# Tuning a nanobody against a bacterial peptidyl-prolyl cis-trans isomerase

The target, a bacterial peptidyl-prolyl cis-trans isomerase: MPCTEKTGCRWITTSSASIDPAVITTSSGLQYVDLVVGLGVPVAAGQTVSVHYVGSRQNGDVFDTSLTRGTPFEFTLGQGHVIQGFDEGVVGMRVGGRRRLNIPADMAYAPNPPGGAPGGPLVFDVQLLKFW

The starting nanobody, numbered sequentially along its chain: QVQLVESGGGLVQAGGSLRLSCAASGYTDSITHYGWFRQAPGKEREGVAAMDTEDGNTLYADSVKGRFTISRDKGKNTVYLQMDSLKPEDTATYYCAALVEVEEYTLEIHWGQGTQVTVSS

In silico complex, binder last:
């Protein structure tokens, strides 16, 4: 079932008493906040990761999510296989962590992306599940 | 409920070694990852090592790579941090942590109480 108001999206949660969100702006213009800080060592470029994510427009309209497909999304960080803001924004997460990315338009999809993906700035919620 | 108890800390001279232990109890089959953190006074908490319980993959902070080794007992209830070539900057309280799947897609982080490591120059 796709993610809808009627069915909801099942969202992975991590319980932690130490959530203390601070908005970080990187030199590239990416903004993010760690909603939940994960366990252990931050992941780095060159590593393969498994994540769940919800991608939305700034108005909250969800355009893509791994949750409705029922399987985590795997990719190697820093390889350009995903939009720049996602590729940069997952670096530094710790396993079990949850991060919200505010991705400016110039780090998101190119104009008229294939598959109907939105142009403009985007918001991603990401939870890191595994690393290799 | 998962509980973690660290041991093995102490005072050691620079260049020496220590092995920290983390005994896990409770519903340990639900642990997906173990990690070691450290915190020195006045500094931010730093992750030093992590281990995936399914595949045994490990990850180390650059500051400890080649000197520290995370490992696990075959019974899967005790995790170790072997610390070799210790330096004064390794002085900190070391914490064991576990990532636990408590329900489908619901994860919790459980922490130990910490054990002190002091490295004298």
């Amino acid at each position: 079932m796709p993610c809808t108001e009627k069915t909801g999206c099942r969202w992975i949660t991590t319980s932690s008493a130490s959530i203390d969100p601070a908005v970080i702006t990187t030199s590239s213009g990416l903004q993010y906040v760690d909603l939940v800080v994960g366990l252990g060592v931050p992941v780095a470029a060159g590593q393969t990761v498994s994540v769940h994510y919800v991608g939305s427009r700034q108005n909250g309209d969800v355009f893509d999510t791994s949750l409705t497909r029922g399987t985590p999304f795997e990719f190697t960080l820093g390889q350009g296989h995903v939009i720049q803001g996602f590729d940069e924004g997952v670096v530094g997460m710790r396993v079990g962590g949850r991060r919200r990315l505010n991705i400016p338009a110039d780090m998101a999809y190119a104009p008229n992306p294939p598959g109907g993906a939105p142009g403009g700035p985007l918001v991603f919620d990401v939870q890191l599940l595994k690393f290799w | 409920q998962v509980q973690l108890v660290e041991s093995g800390g102490g005072l050691v001279q620079a260049g020496g070694s220590l092995r920290l232990s983390c005994a896990a109890s409770g519903y340990t089959d639900s642990i997906t990852h173990y990690g070691w953190f450290r915190q020195a006074p006045g500094k931010e908490r730093e992750g030093v090592a992590a281990m995936d319980t399914e595949d045994g993959n490990t990850l180390y902070a650059d500051s400890v790579k080649g000197r520290f080794t995370i490992s696990r007992d075959k019974g899967k209830n005790t995790v170790y941090l072997q610390m070799d070539s210790l330096k004064p900057e390794d002085t900190a309280t070391y914490y064991c942590a576990a990532l636990v799947e408590v329900e489908e897609y619901t994860l919790e982080i459980h922490w130990g109480q910490g054990t002190q490591v002091t490295v004298s120059s």

All structures and binding outcomes here are computed, and none has been checked by experiment.

## Round 1: H33→L

H33→L, in CDR1, is predicted to be very damaging. The histidine rests against target residues V95 and F131, whereas the leucine variant cannot be placed reliably on the target. Leucine might seem suited to such hydrophobic neighbors, so the flat ring or its hydrogen-bonding ability may matter. The starting design remains the template.

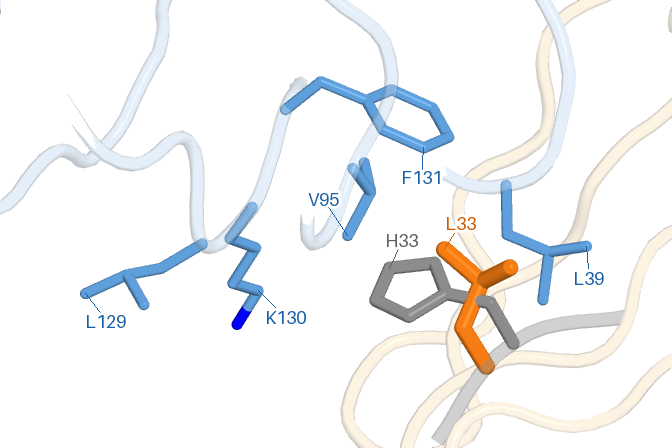
H33→L near target L39, V95 and F131, with the old side chain gray, the new one orange and the target's residues blue. Throughout, dashed lines are the polar contacts of just the one model drawn; the discussion ignores those that don't recur across predictions.

## Round 2: A50→T

With A50→T in CDR2, predicted affinity decreases. The alanine's methyl group touches the target's F131, and with threonine no dependable binding mode emerges. A larger, branched side chain may crowd this spot. Alanine stays.

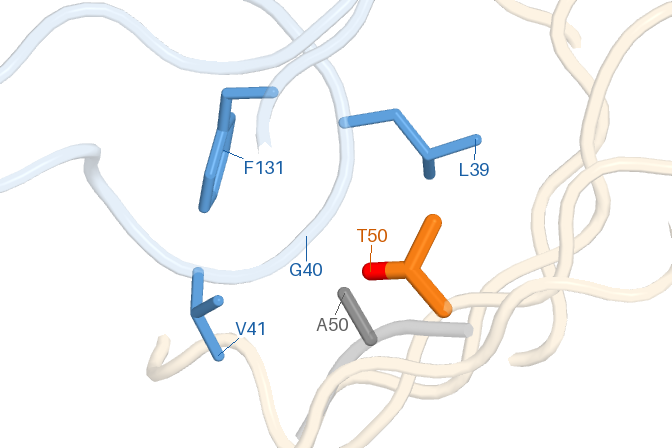
A50→T, with target L39, G40, V41 and F131.

## Round 3: G35→S/Y105→F

G35→S/Y105→F is predicted to be tolerated, with no real change. In CDR1, serine firms up the glycine's marginal contact with target L39. In CDR3, Y105 lies against target R10 and I12 and shares a backbone hydrogen bond with T13, while the phenylalanine moves to H52 and L67.

Binder H33 also gains contact with target K130 and a hydrogen bond to the L129 backbone. These rearrangements bring no net benefit, and neither replacement is kept.

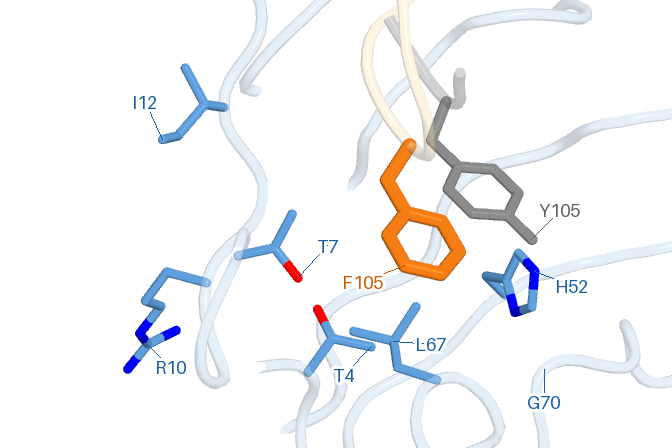
Y105→F, with target R10, I12, H52 and L67.

## Round 4: N57→Y

N57→Y, in CDR2, brings a large predicted gain. The asparagine only grazes target F131 and W132. Tyrosine lies against V95 and K130 and hydrogen-bonds to the F131 backbone, so it probably helps by combining a broad ring with a polar tip.

The nanobody also repositions. Its A50 now meets target L39, and its L59 trades V41 for G40 and V95. Binder H33 loses target F131, and binder E54 loses its salt bridge to K130. This variant becomes the template.

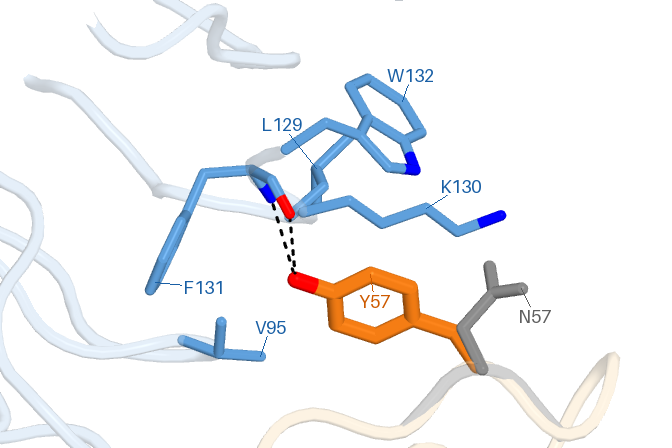
N57→Y, with the old binder laid onto the new pose beside target V95, K130, F131 and W132.

## Round 5: L107→F

L107→F is computed to be unfavorable. In the template, this CDR3 leucine sits against target V36 and R98. Phenylalanine leaves both for Q127, while binder Y105 picks up target L67. The rigid ring may fit the leucine's site poorly, and the template keeps L107.

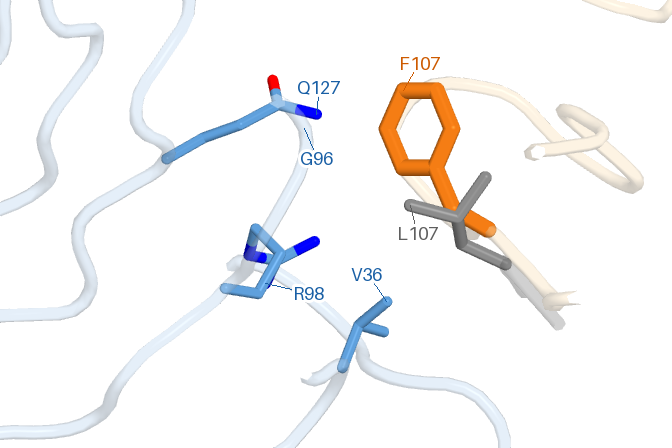
L107→F, with target V36, G96, R98 and Q127.

## Round 6: Y105→W

Predicted affinity decreases with Y105→W. The tyrosine touches target R10 and makes a backbone hydrogen bond to T13. Tryptophan instead reaches W11, H52, V54, L67 and Q127, but binder L107 exchanges target V36 and R98 for G96. The bulkier ring may win its contacts at the expense of the surrounding loop. It is not adopted.

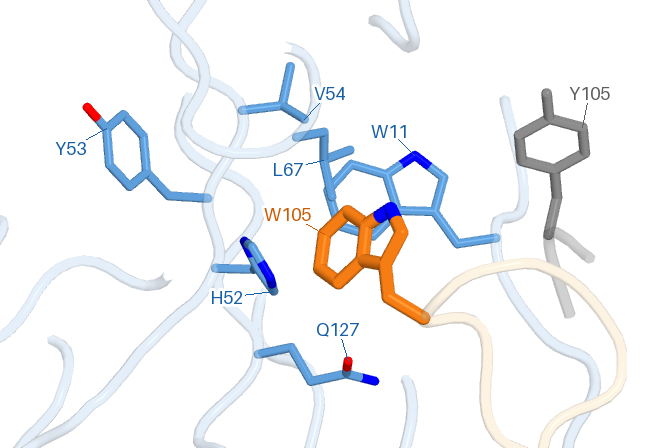
Y105→W, with the old binder laid onto the new pose beside target W11, H52, V54, L67 and Q127.

## Round 7: A50→I/T106→N

A50→I/T106→N gives a large predicted loss. Isoleucine keeps the alanine's contact with target L39 and adds V95, but binder Y57 and L59 both lose V95, and L59 also loses G40. In CDR3, residue 106 stays peripheral, brushing target S15 before and T13 and T14 after.

Crowding by isoleucine would agree with round 2, although the pair does not isolate it. Both replacements are dropped.

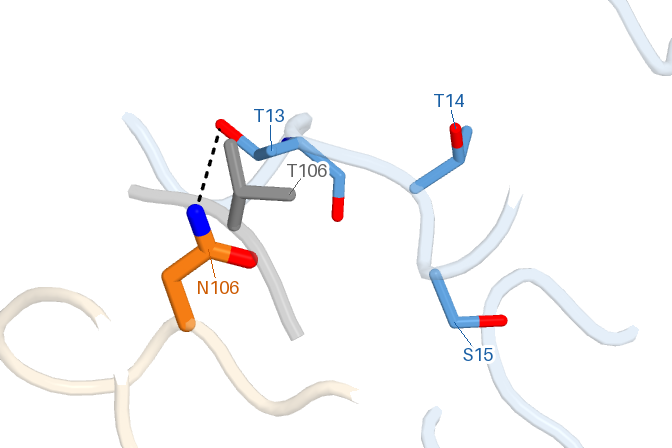
T106→N, with target T13, T14 and S15.

## Round 8: L107→Q

L107→Q is computed to be strongly unfavorable. The leucine's contacts with target V36 and R98 disappear, and the nanobody adopts a different pose, in which glutamine lies against F131 and pairs with it backbone to backbone. Taken with round 5, this suggests that the position needs both leucine's shape and its nonpolar character. The template is unchanged.

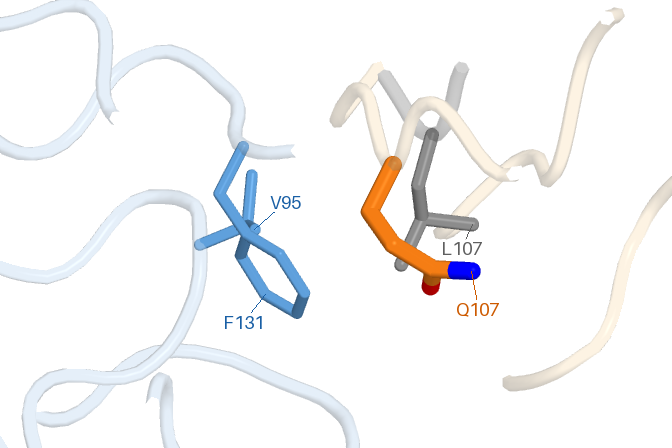
L107→Q, with the old binder laid onto the new pose beside target V95 and F131.

## Round 9: Y57→V/Y105→W

Predicted affinity falls sharply with Y57→V/Y105→W, and the variant is set aside. No trustworthy complex is obtained, so Y57's contacts with target V95, K130 and F131, and Y105's with R10 and T13, have no counterparts to compare. Tryptophan was already a predicted loss alone. Valine probably adds to it, being short and unable to form the tyrosine's hydrogen bond.

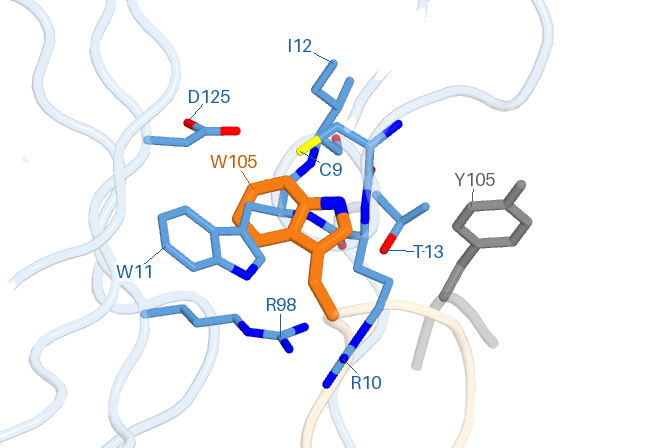
Y105→W, with the variant laid onto the earlier design's pose beside target R10, W11, I12 and T13.

## Round 10: Y57→M

Y57→M is predicted to be highly damaging. Methionine only skims target K130, giving up the tyrosine's contact with V95 and its hydrogen bond to the F131 backbone. Binder L59 also loses target G40, and binder L107 loses R98. A long hydrophobic chain apparently cannot stand in for the ring and hydroxyl, so Y57 stays.

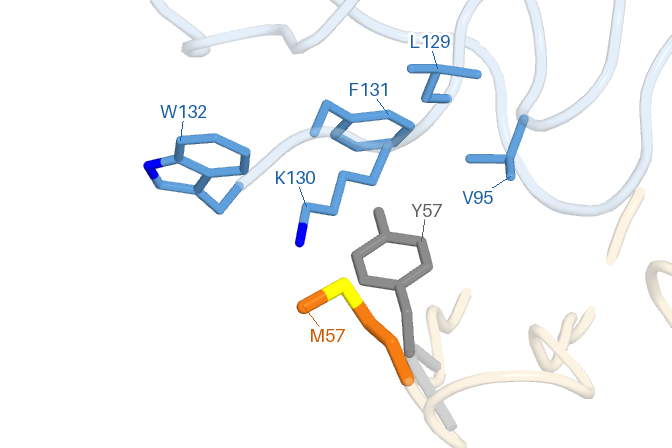
Y57→M, with target V95, K130 and F131.

## Round 11: L99→P

For L99→P, in CDR3, the predicted loss is large. Leucine covers target L39 and G96, while the proline variant finds no convincing placement. Proline shortens the side chain, removes the backbone NH and restricts the backbone's angles, any of which could unsettle the base of the loop. It is discarded.

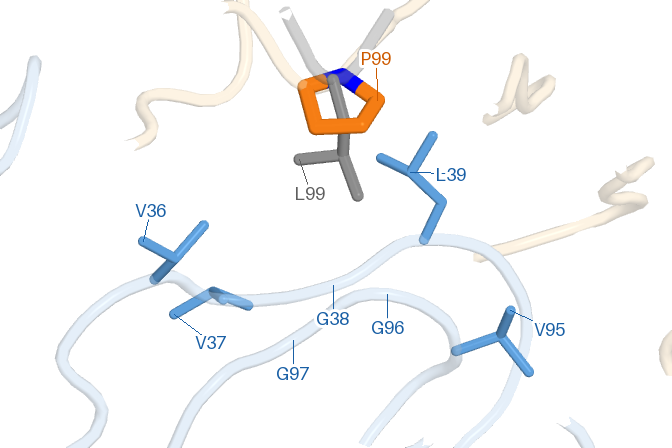
L99→P, with the variant laid onto the earlier design's pose beside target L39, V95 and G96.

## Round 12: L99→I

L99→I is predicted to be advantageous. Isoleucine touches the same target residues, L39 and G96, so the visible changes lie elsewhere. Binder H33 gains a hydrogen bond to the target's L129 backbone, binder T106 reaches I12, and binder L107 exchanges V36 for Q127.

Branching closer to the backbone may seat CDR3 a little differently while preserving the hydrophobic contact. The new template carries Y57 and I99.

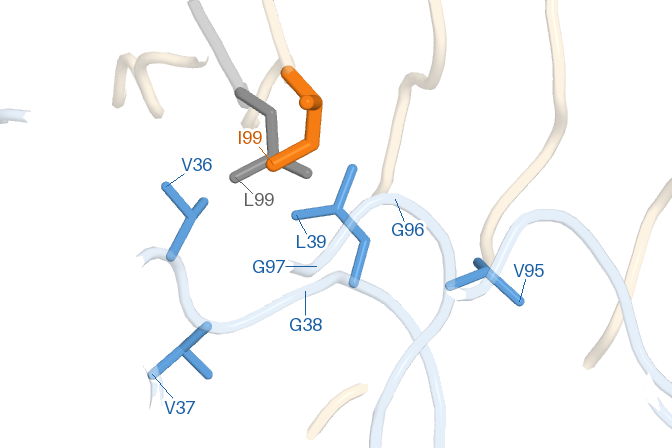
L99→I, with target V36, L39, V95 and G96.

## Round 13: D55→N/Y105→R

D55→N/Y105→R is computed to be very unfavorable. In the template, D55 of CDR2 forms a salt bridge with target K130, and Y105 now touches G8, C9 and L67, with a backbone hydrogen bond to R98. The variant has no reliable docking arrangement.

Asparagine removes the charge that pairs with the lysine, and arginine brings positive charge near target R98. Either could be responsible, and neither is kept.

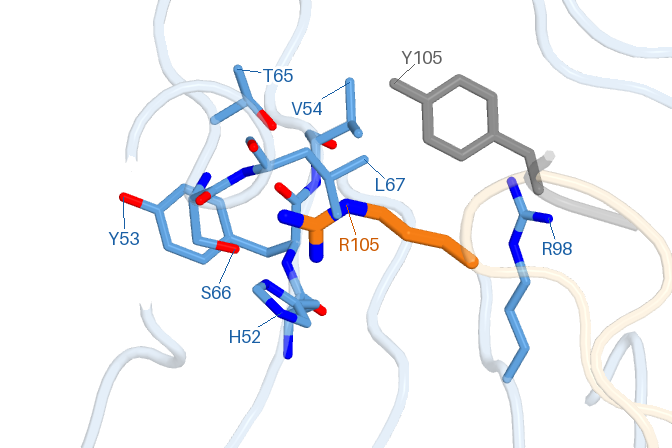
Y105→R, with the variant laid onto the earlier design's pose beside target H52, V54, L67 and R98.

## Round 14: H33→A/T106→Y

Predicted affinity decreases steeply with H33→A/T106→Y. H33 contacts target V95 and G96 and hydrogen-bonds to the L129 backbone, while T106 touches I12. After the replacements, the complex cannot be modelled with confidence. Losing the histidine is a plausible cause given round 1, but the bulky tyrosine may contribute too. The template stands.

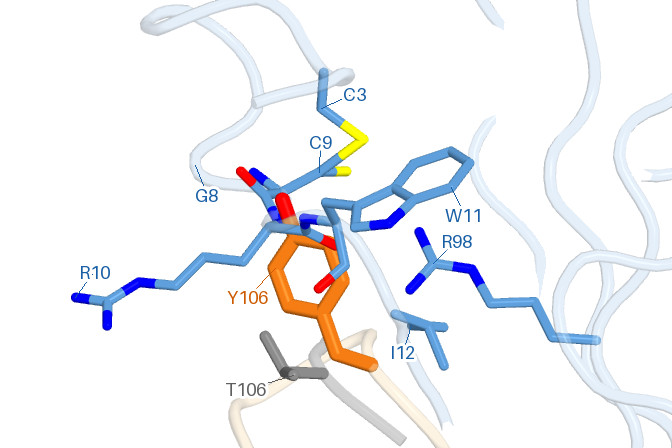
T106→Y, with the variant laid onto the earlier design's pose beside target R10, W11, I12 and R98.

## Round 15: Y105→F/T106→D

Y105→F/T106→D yields a predicted gain. The pose shifts, and residue 105 leaves target G8 and C9 for a strand surface formed by H52, Y53, V54, R98, D125, V126 and Q127. It retains L67 and the backbone hydrogen bond to R98. Residue 106 gives up target I12 and only just reaches R98. Binder E104 gains target L67, while binder L107 loses R98.

Without a hydroxyl, the ring may nestle in more easily, and aspartate may complement the nearby arginine. Phenylalanine gave no predicted gain in the different setting of round 3, so the credit belongs to the pair. Both join the template.

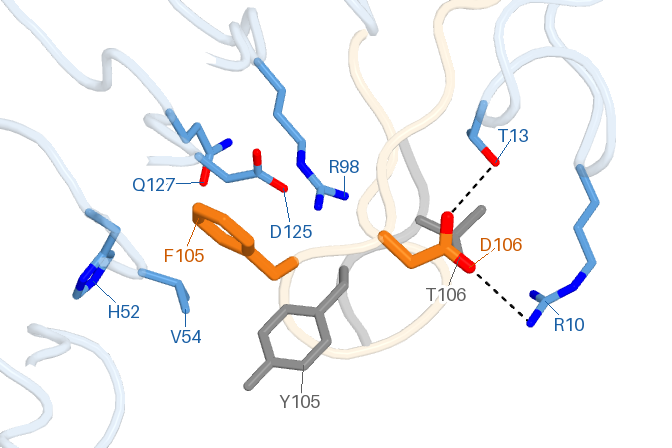
Y105→F/T106→D, with target H52, V54, R98, D125 and Q127.

## Round 16: E104→L

E104→L, in CDR3, leaves predicted affinity essentially unchanged. Glutamate and leucine both touch target L67, and no other contact changes. The position seems to need neither the charge nor extra hydrophobicity, so the template retains E104.

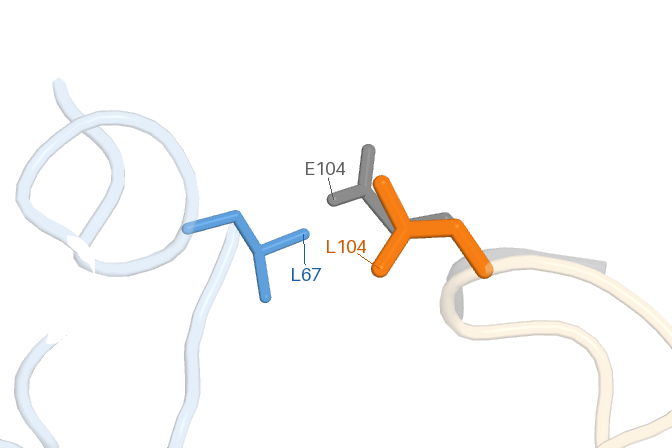
E104→L, with target L67.

## Round 17: Y34→T/L59→T

Y34→T/L59→T is predicted to be damaging. Residue 34 in CDR1 is only marginally in touch with target L39 either way. In CDR2, L59 lies against target G40, V95 and F131, whereas threonine merely brushes V41 and F131. Binder D52 also loses its salt bridge with target K130.

The shorter, more polar residue at 59 is the likelier cause, though Y34 could have a role in supporting the fold. Neither replacement is kept.

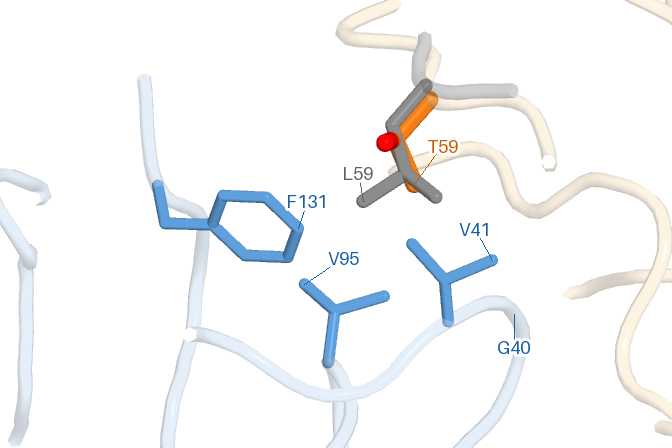
L59→T, with target G40, V41, V95 and F131.

## What this target wants from a binder

The best design is the template from round 15, carrying N57→Y/L99→I/Y105→F/T106→D. It has a confidently modelled interface and a large predicted gain over the start.

Its sequence: QVQLVESGGGLVQAGGSLRLSCAASGYTDSITHYGWFRQAPGKEREGVAAMDTEDGYTLYADSVKGRFTISRDKGKNTVYLQMDSLKPEDTATYYCAAIVEVEEFDLEIHWGQGTQVTVSS

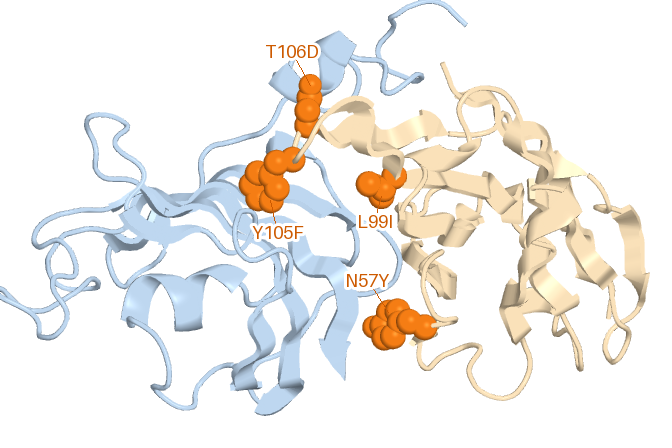
The final complex, with the target pale blue, the binder pale orange and the side chains that differ from the start as orange spheres.

Around target V95 and L129 to F131, the predictions favor rings that can also hydrogen-bond to the backbone. Binder Y57 has the clearest support, and H33 plays a similar part. Binder L59 adds hydrophobic cover, while D52 and D55 pair with target K130, although neither acid was tested alone.

Around target L39, the predictions favor close-fitting nonpolar side chains: a small alanine at binder position 50 and isoleucine at 99, alongside the unvaried F37 and I109. On the target's strand surface around H52, V54 and Q127, they favor binder F105 together with D106, with leucine retained at 107. Position 104 accepts either glutamate or leucine.

The changes to avoid in the binder, on these predictions, are replacing H33 or Y57, enlarging A50, and introducing proline at 99, tryptophan at 105, or phenylalanine or glutamine at 107. Removing the charge at 55, putting arginine at 105 and shortening L59 are also suspect, though each was tried only in a pair. Extra contacts at one position do not ensure a predicted gain, so check what its neighbors lose.